Minibinder variants against a bacterial PadR-family regulator

The target was a bacterial protein containing the N-terminal domain of a PadR transcription regulator. Its binding site combined a partly hydrophobic helical surface with a neighbouring strand region and a loop rich in glycine and basic residues.

Target sequence: MKGYLGEFEELVLLTVAGLGEEAYGASIKELIENRTNRNISIGALHSTITRLEEKGLLKSWLGEPTQERGGRRKRFFEVTHQGKISLHEVKSLRDDLWKLSKSTLSLSR

Starting binder, 76 residues: SVEDALKAILAELKKLASDIQNGVAEEPFDVYDELLTRYEAVAPHVETEVDKRLANEIEYYFIVGEVQLEKIAKAQ

The two are predicted to dock like this:
Amino acid sequence: MKGYLGEFEELVLLTVAGLGEEAYGASIKELIENRTNRNISIGALHSTITRLEEKGLLKSWLGEPTQERGGRRKRFFEVTHQGKISLHEVKSLRDDLWKLSKSTLSLSR
Amino acid sequence: SVEDALKAILAELKKLASDIQNGVAEEPFDVYDELLTRYEAVAPHVETEVDKRLANEIEYYFIVGEVQLEKIAKAQ
Repeated sequence: MKGYLGEFEELVLLTVAGLGEEAYGASIKELIENRTNRNISIGALHSTITRLEEKGLLKSWLGEPTQERGGRRKRFFEVTHQGKISLHEVKSLRDDLWKLSKSTLSLSR
Repeated sequence: SVEDALKAILAELKKLASDIQNGVAEEPFDVYDELLTRYEAVAPHVETEVDKRLANEIEYYFIVGEVQLEKIAKAQ
């Protein structure tokens, strides 16, 4: 099976994409916890980041400080071209399945 | 050696994390930045499986430090 995208891997990739130039370890953890109401361990986040980098779906570099968010150097992350493809494939499959499920999953009475 | 440099960085990161947790860290932002600079210099030379395992553990502790330092910065 080609490297599938786990639920948490997808969440991390989407969070990195959403943070744009502000995607670093602490900001990723904070956004996920705030948006999902989940406590995530640094170990789980680190393990997932490592797997995503090994798969070529995520890349990182050491950035220079900016004054926008406190001014210290951070390790920044970006979704790679292959990571974007993987996200679109998952989204496309889900969209197809939602289309099939419209009447069954309707919330209206 | 690359291995020795990585071991030293890791030991200092663990001490920083502990010192912050215990409320006794001195200049933790400066210490963190120095360790990041040292790691940046050695990271391109990581080659062996031992080096890779040390580097992976170092990177975990940098996330620990980021979270700790963000909490300190917000409390100021």

All structures were predicted, and every effect comes from comparing computed interfaces, not from measurement. The binder met the target through its second and third helices. Each step mutated the baseline, meaning the best design up to that point, and all mutations were in the binder.

The first step combined Asp33→Trp and Thr37→Glu in helix 2, where both original residues bonded to target Arg73. The pair was predicted to impair binding severely. The binder adopted a different pose, with Trp33 against the target's hydrophobic patch around Ile42 and Leu45, and Glu37 paired with target Arg75. The large indole may have favored that patch over the polar loop.

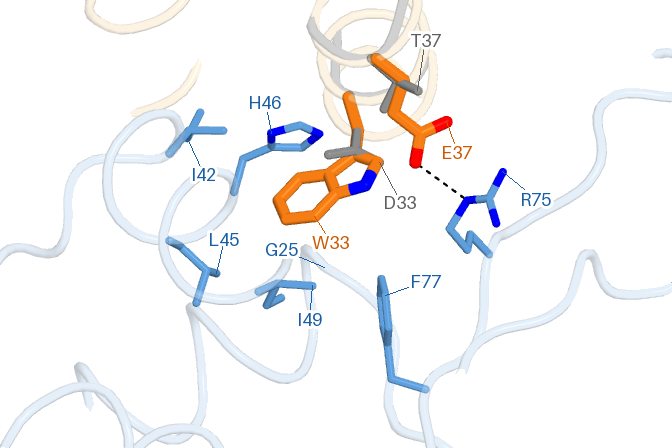
Asp33→Trp and Thr37→Glu near target Ile42, His46 and Arg75, with the old binder laid onto the new pose (old side chains gray, new ones orange, target residues blue). Throughout, dashed lines are the polar contacts of just the one model drawn; some don't hold up in repeat predictions, and the text doesn't count them.

Next came Glu66→Gln and Lys74→Tyr in helix 3. Glu66 had hydrogen-bonded to the backbone of target Gly25 and Ala26, while Lys74 formed a salt bridge with target Glu30. Predicted binding was greatly impaired. In an altered pose, Gln66 only grazed the target around Gly43 and Tyr74 found no steady partner, suggesting that one or both charges had helped position the helix.

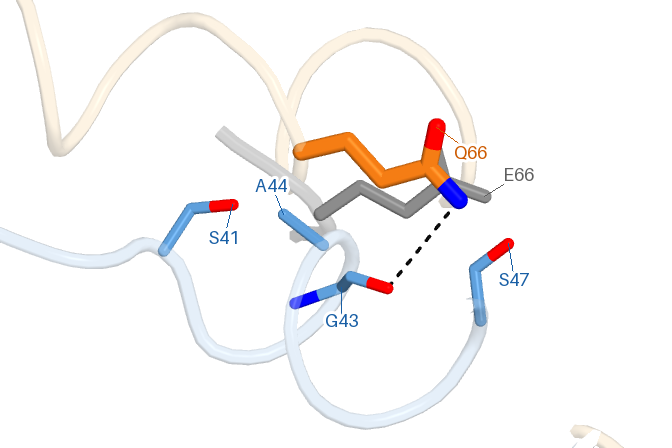
Glu66→Gln near target Ser41, Gly43, Ala44 and Ser47, with the old binder laid onto the new pose.

Asp33→Asn, made alone, removed the charge that had paired with target Arg73. It was predicted to improve binding and entered the baseline. Asn33 hydrogen-bonded to the backbone of target Gly71 and Arg73 and lay against Arg72, while binder Phe29 gained contact with target Gly70. An amide can both donate and accept hydrogen bonds, which probably suited the loop's exposed backbone.

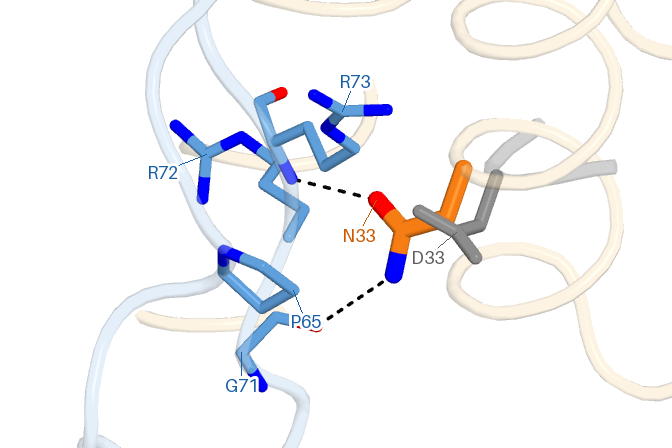
Asp33→Asn with target Pro65, Gly71, Arg72 and Arg73.

Ile63→Asn and Lys74→Arg changed a helix 3 residue resting on target Ile42 and His46, along with the partner of target Glu30. Together they were predicted to impair binding sharply, and the binder could not be placed reliably. Since arginine keeps the positive charge, a polar amide on the hydrophobic patch was the likelier cause.

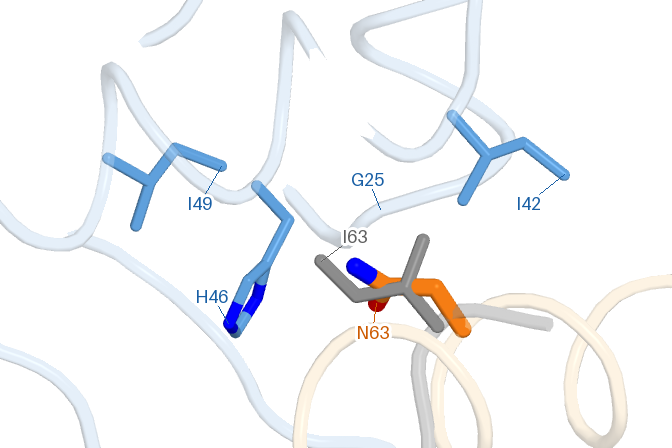
Ile63→Asn with target Gly25, Ile42, His46 and Ile49.

The following step paired Leu36→Ile in helix 2 with Asn56→His in helix 3. Leu36 had touched target Leu62 and Arg73, and Asn56 had hydrogen-bonded to target His46 and Thr50. Modelled binding was impaired. Ile36 kept the same neighbours, and His56 still bonded to His46 but merely leaned on Thr50. The lost bond or the altered side-chain shapes may have contributed.

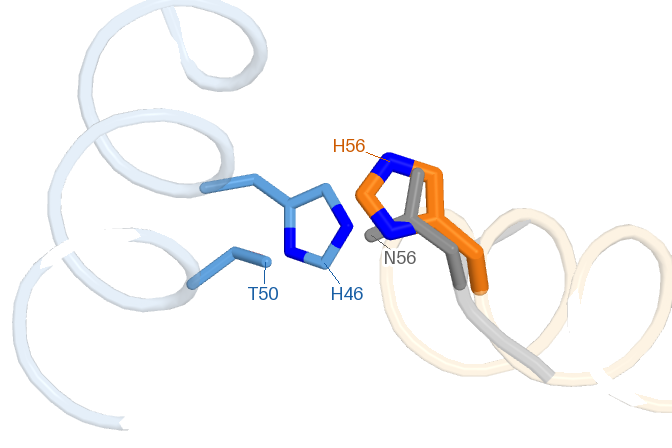
Asn56→His with target His46 and Thr50.

Val64→Asp put an acid at a helix 3 position touching target Ile42. This mutation was predicted to impair binding. Asp64 stayed against Ile42, so the cost probably came from partly shielding a charge from water beside a hydrocarbon side chain.

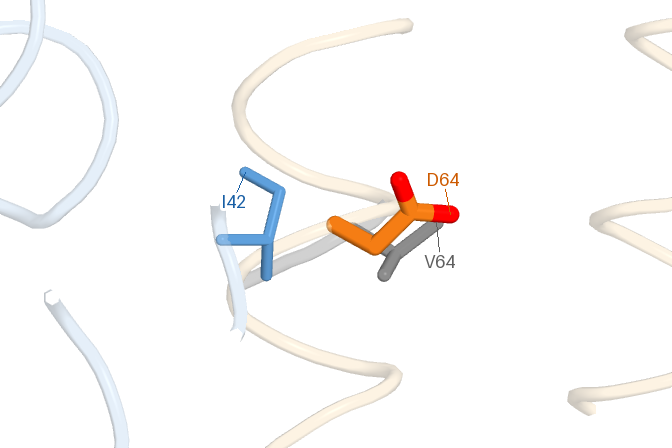
Val64→Asp beside target Ile42.

Asn56→His was then combined with Glu66→Ile. Asn56 had bonded to target His46 and Thr50, and Glu66 to the backbone of target Gly25, Ala26 and, in this baseline, Arg75. A large impairment of binding was predicted, with no dependable pose. The loss exceeded that of the earlier His56 variant, pointing toward isoleucine's inability to form side-chain hydrogen bonds at position 66.

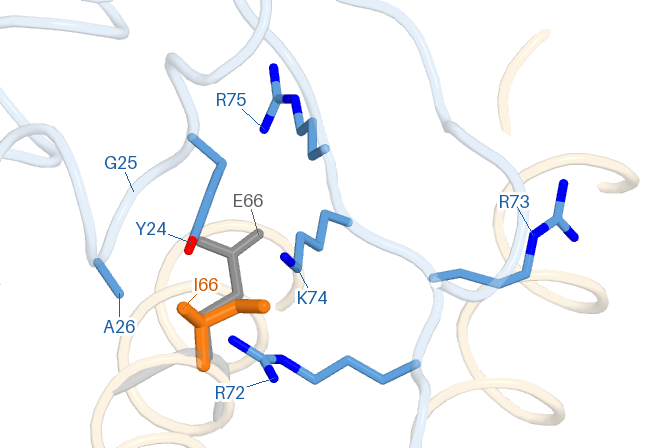
Glu66→Ile, laid onto the baseline pose, with target Tyr24, Gly25, Ala26 and Arg75.

Glu59→Arg and Ile63→Leu lay a turn apart on helix 3. Glu59 had formed a salt bridge with target Arg75 but sat near target Glu53, and Ile63 had touched target Ile42 and His46. The pair was predicted to improve binding, and both mutations were carried forward. Leu63 reached target Gly25 and Leu45 as well, whereas Arg59 only brushed His46. Binder Glu40 switched its salt bridge from target Arg73 to Arg75. Leucine may have filled the patch better, though relief of repulsion from Glu53 could also have helped.

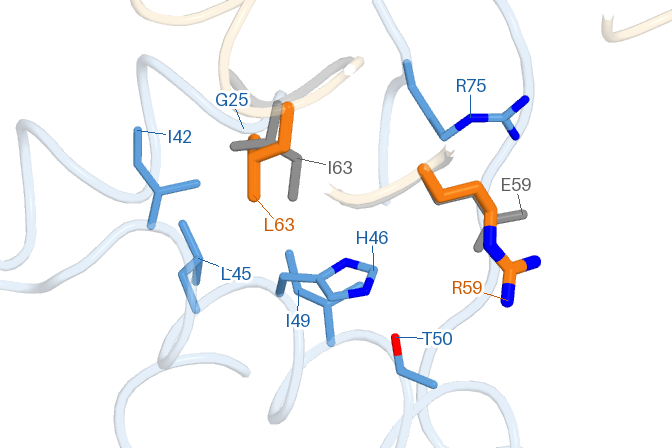
Ile63→Leu and Glu59→Arg with target Gly25, Ile42, Leu45, His46 and Arg75.

Asn56→Ser and Tyr60→Thr shortened two helix 3 side chains. Asn56 had bonded to target His46, and Tyr60 had covered target Ile42, Gly43 and His46. The prediction was for strongly impaired binding. Ser56 scarcely reached His46, and Thr60 hydrogen-bonded to it but lost the other contacts. The new bond apparently could not make up for the surface given up, particularly the aromatic ring.

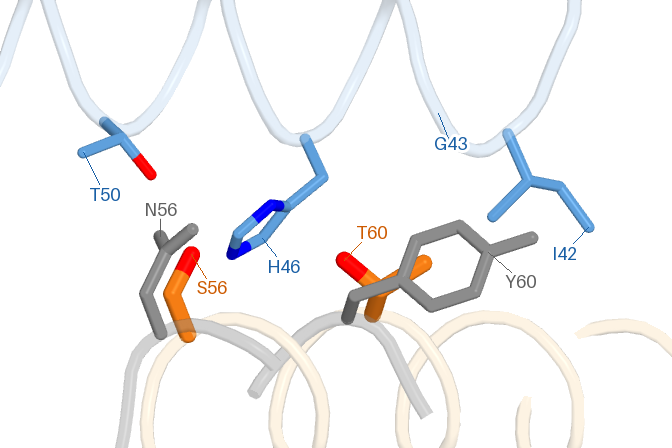
Tyr60→Thr and Asn56→Ser with target Ile42, Gly43, His46 and Thr50.

Arg59→Ser and Glu66→Leu replaced a residue in light contact with target His46 and the acid bonded to the backbone of target Gly25, Ala26 and Arg75. This step was predicted to impair binding heavily and gave no trustworthy placement. As Arg59 had made little contact, losing the hydrogen bonds of Glu66 seemed the more plausible cause.

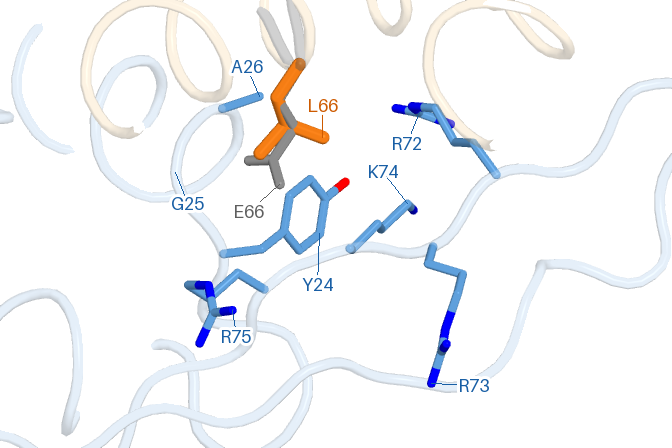
Glu66→Leu, laid onto the baseline pose, with target Tyr24, Gly25, Ala26 and Arg75.

Another step joined Arg59→Leu to Glu70→Gln. Arg59 had skimmed target His46, while Glu70, farther along helix 3, had bonded to target Tyr24 and Arg72 near the like charge of target Glu30. Predicted binding was essentially unchanged, and the baseline stood. Leu59 rested on target Arg75, and Gln70 kept the Tyr24 hydrogen bond. Losing a salt bridge and a repulsion together may have roughly balanced out.

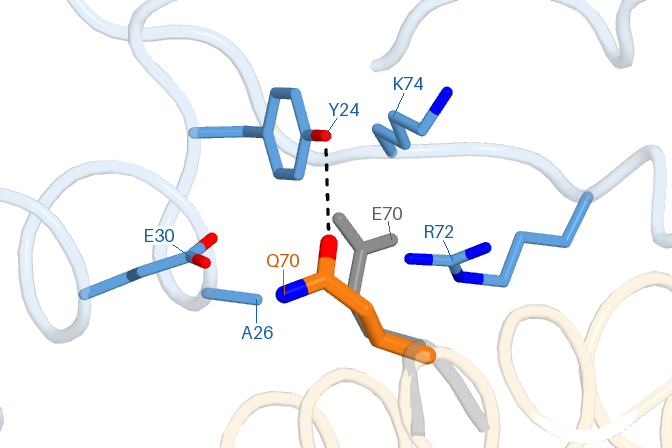
Glu70→Gln with target Tyr24, Ala26, Glu30 and Arg72.

Glu66→Asn and Glu70→Tyr exchanged both acids beside target Tyr24, the first bonded to the target backbone and the second paired with target Arg72. Binding was predicted to be badly impaired, and the pose was too uncertain for contacts to be read. Because Gln70 had been tolerated, the charge lost at 66 or the bulk added at 70 was more suspect than the charge lost at 70.

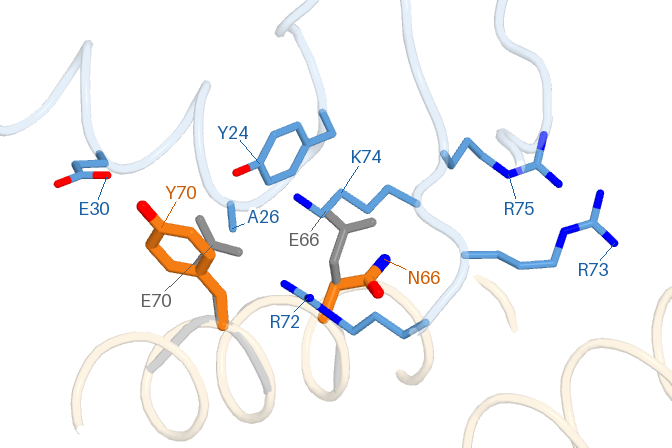
Glu66→Asn and Glu70→Tyr, laid onto the baseline pose, with target Tyr24, Ala26, Glu30 and Arg72.

Phe62→Ile came with Glu66→Asp. Phe62, also in helix 3, had no steady target contact, while Glu66 had touched target Tyr24 and bonded to the backbone of target Gly25, Ala26 and Arg75. The combination was predicted to improve binding and became the baseline. Asp66 kept the Gly25 and Ala26 bonds and added a salt bridge and a backbone hydrogen bond with target Arg72, which binder Tyr32 now touched too. Ile62 made only glancing contact with target Arg75. The shorter acid probably fitted this polar spot better, although its effect was not isolated.

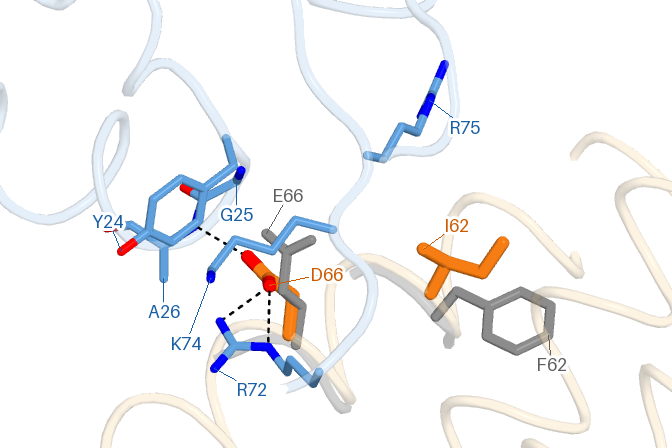
Glu66→Asp and Phe62→Ile with target Gly25, Ala26, Arg72 and Arg75.

In helix 2, Thr37→Asp and Ala43→Ser altered a hydrogen-bond partner of target Arg73 and a residue with no lasting target contact. Little change in binding was predicted, and neither was kept. Asp37 formed a salt bridge with Arg73, seemingly an even trade, and Ser43 remained without a partner.

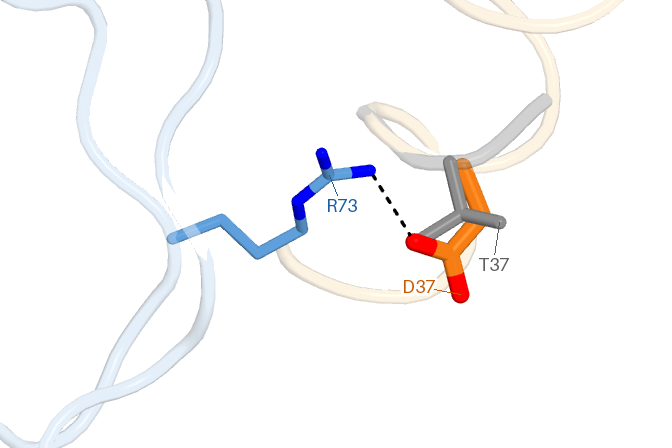
Thr37→Asp beside target Arg73.

Leu36→Met and Asn56→Ile revisited the leucine against target Leu62 and Arg73 and the asparagine bonded to target His46 and Thr50. They left predicted binding about the same, so the baseline was retained. Met36 additionally reached target Lys74, while Ile56 kept the backbone bond to His46 and lay against Thr50. Nonpolar contact may have compensated for the missing side-chain hydrogen bonds.

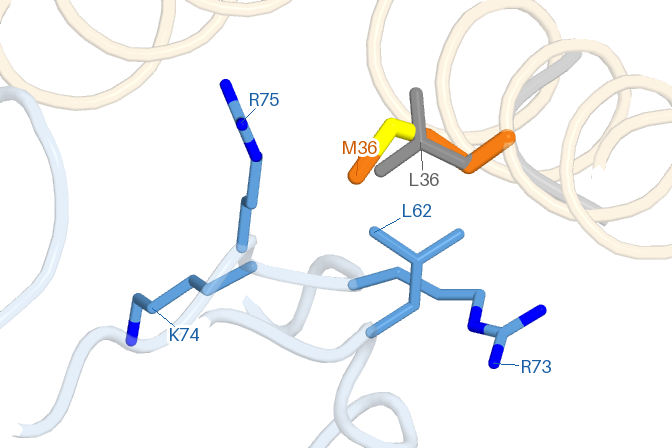
Leu36→Met with target Leu62, Arg73, Lys74 and Arg75.

Leu63→Thr changed the residue nestled among target Gly25, Ile42, Leu45 and His46. On its own it was predicted to impair binding drastically, leaving no reliable pose. Threonine was probably too small and polar for the patch, consistent with the earlier Asn63 variant.

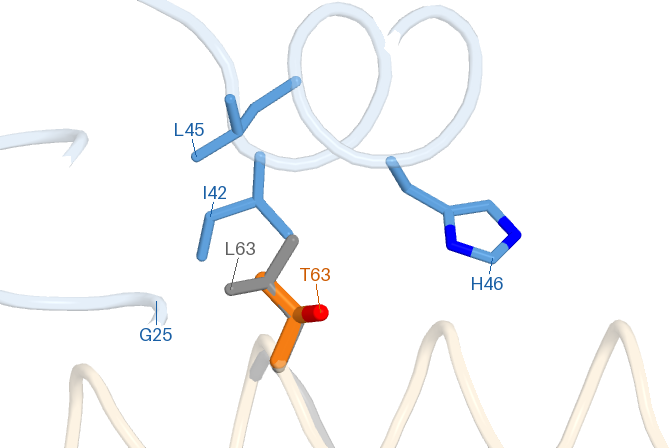
Leu63→Thr, laid onto the baseline pose, with target Gly25, Ile42, Leu45 and His46.

The best-ranked variant carried Asp33→Asn, Glu59→Arg, Phe62→Ile, Ile63→Leu and Glu66→Asp. Its interface was modelled with confidence, and its predicted binding was far better than that of the starting design.

Final sequence: SVEDALKAILAELKKLASDIQNGVAEEPFDVYNELLTRYEAVAPHVETEVDKRLANEIRYYILVGDVQLEKIAKAQ

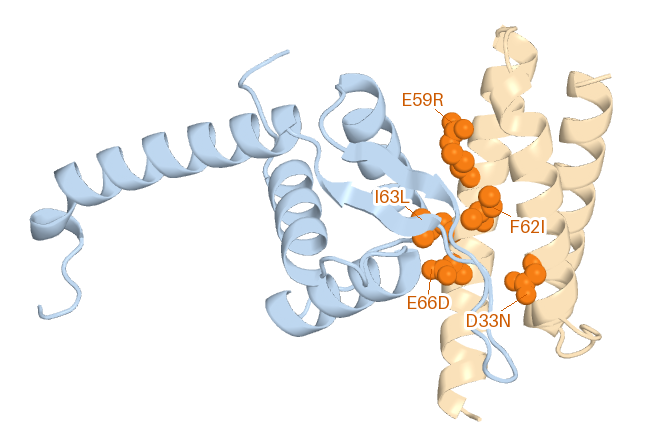
The final complex, with the target pale blue, the binder pale orange and side chains that differ from the start as orange spheres.

Overall, the predictions favored a binder with a hydrophobic centre on helix 3 and an acid beside it. Leu63, supported by Tyr60, Val64 and Val67, covered the target patch around Ile42. At binder position 66 they favored a carboxylate, aspartate in the best design, facing the backbone of target Gly25 and Ala26. Every variant with a neutral residue there fared far worse, though each carried a second mutation. On helix 2, Asn33 suited the target's Gly71–Arg73 loop better than aspartate did, despite that loop's positive charge.

Binder positions 36, 37, 56, 59 and 70 tolerated some substitutions in the pairs tried. The predictions argued against polar residues at 63, an acid at 64 and loss of the acid at 66, as well as shrinking 56 and 60 together or combining tryptophan at 33 with glutamate at 37.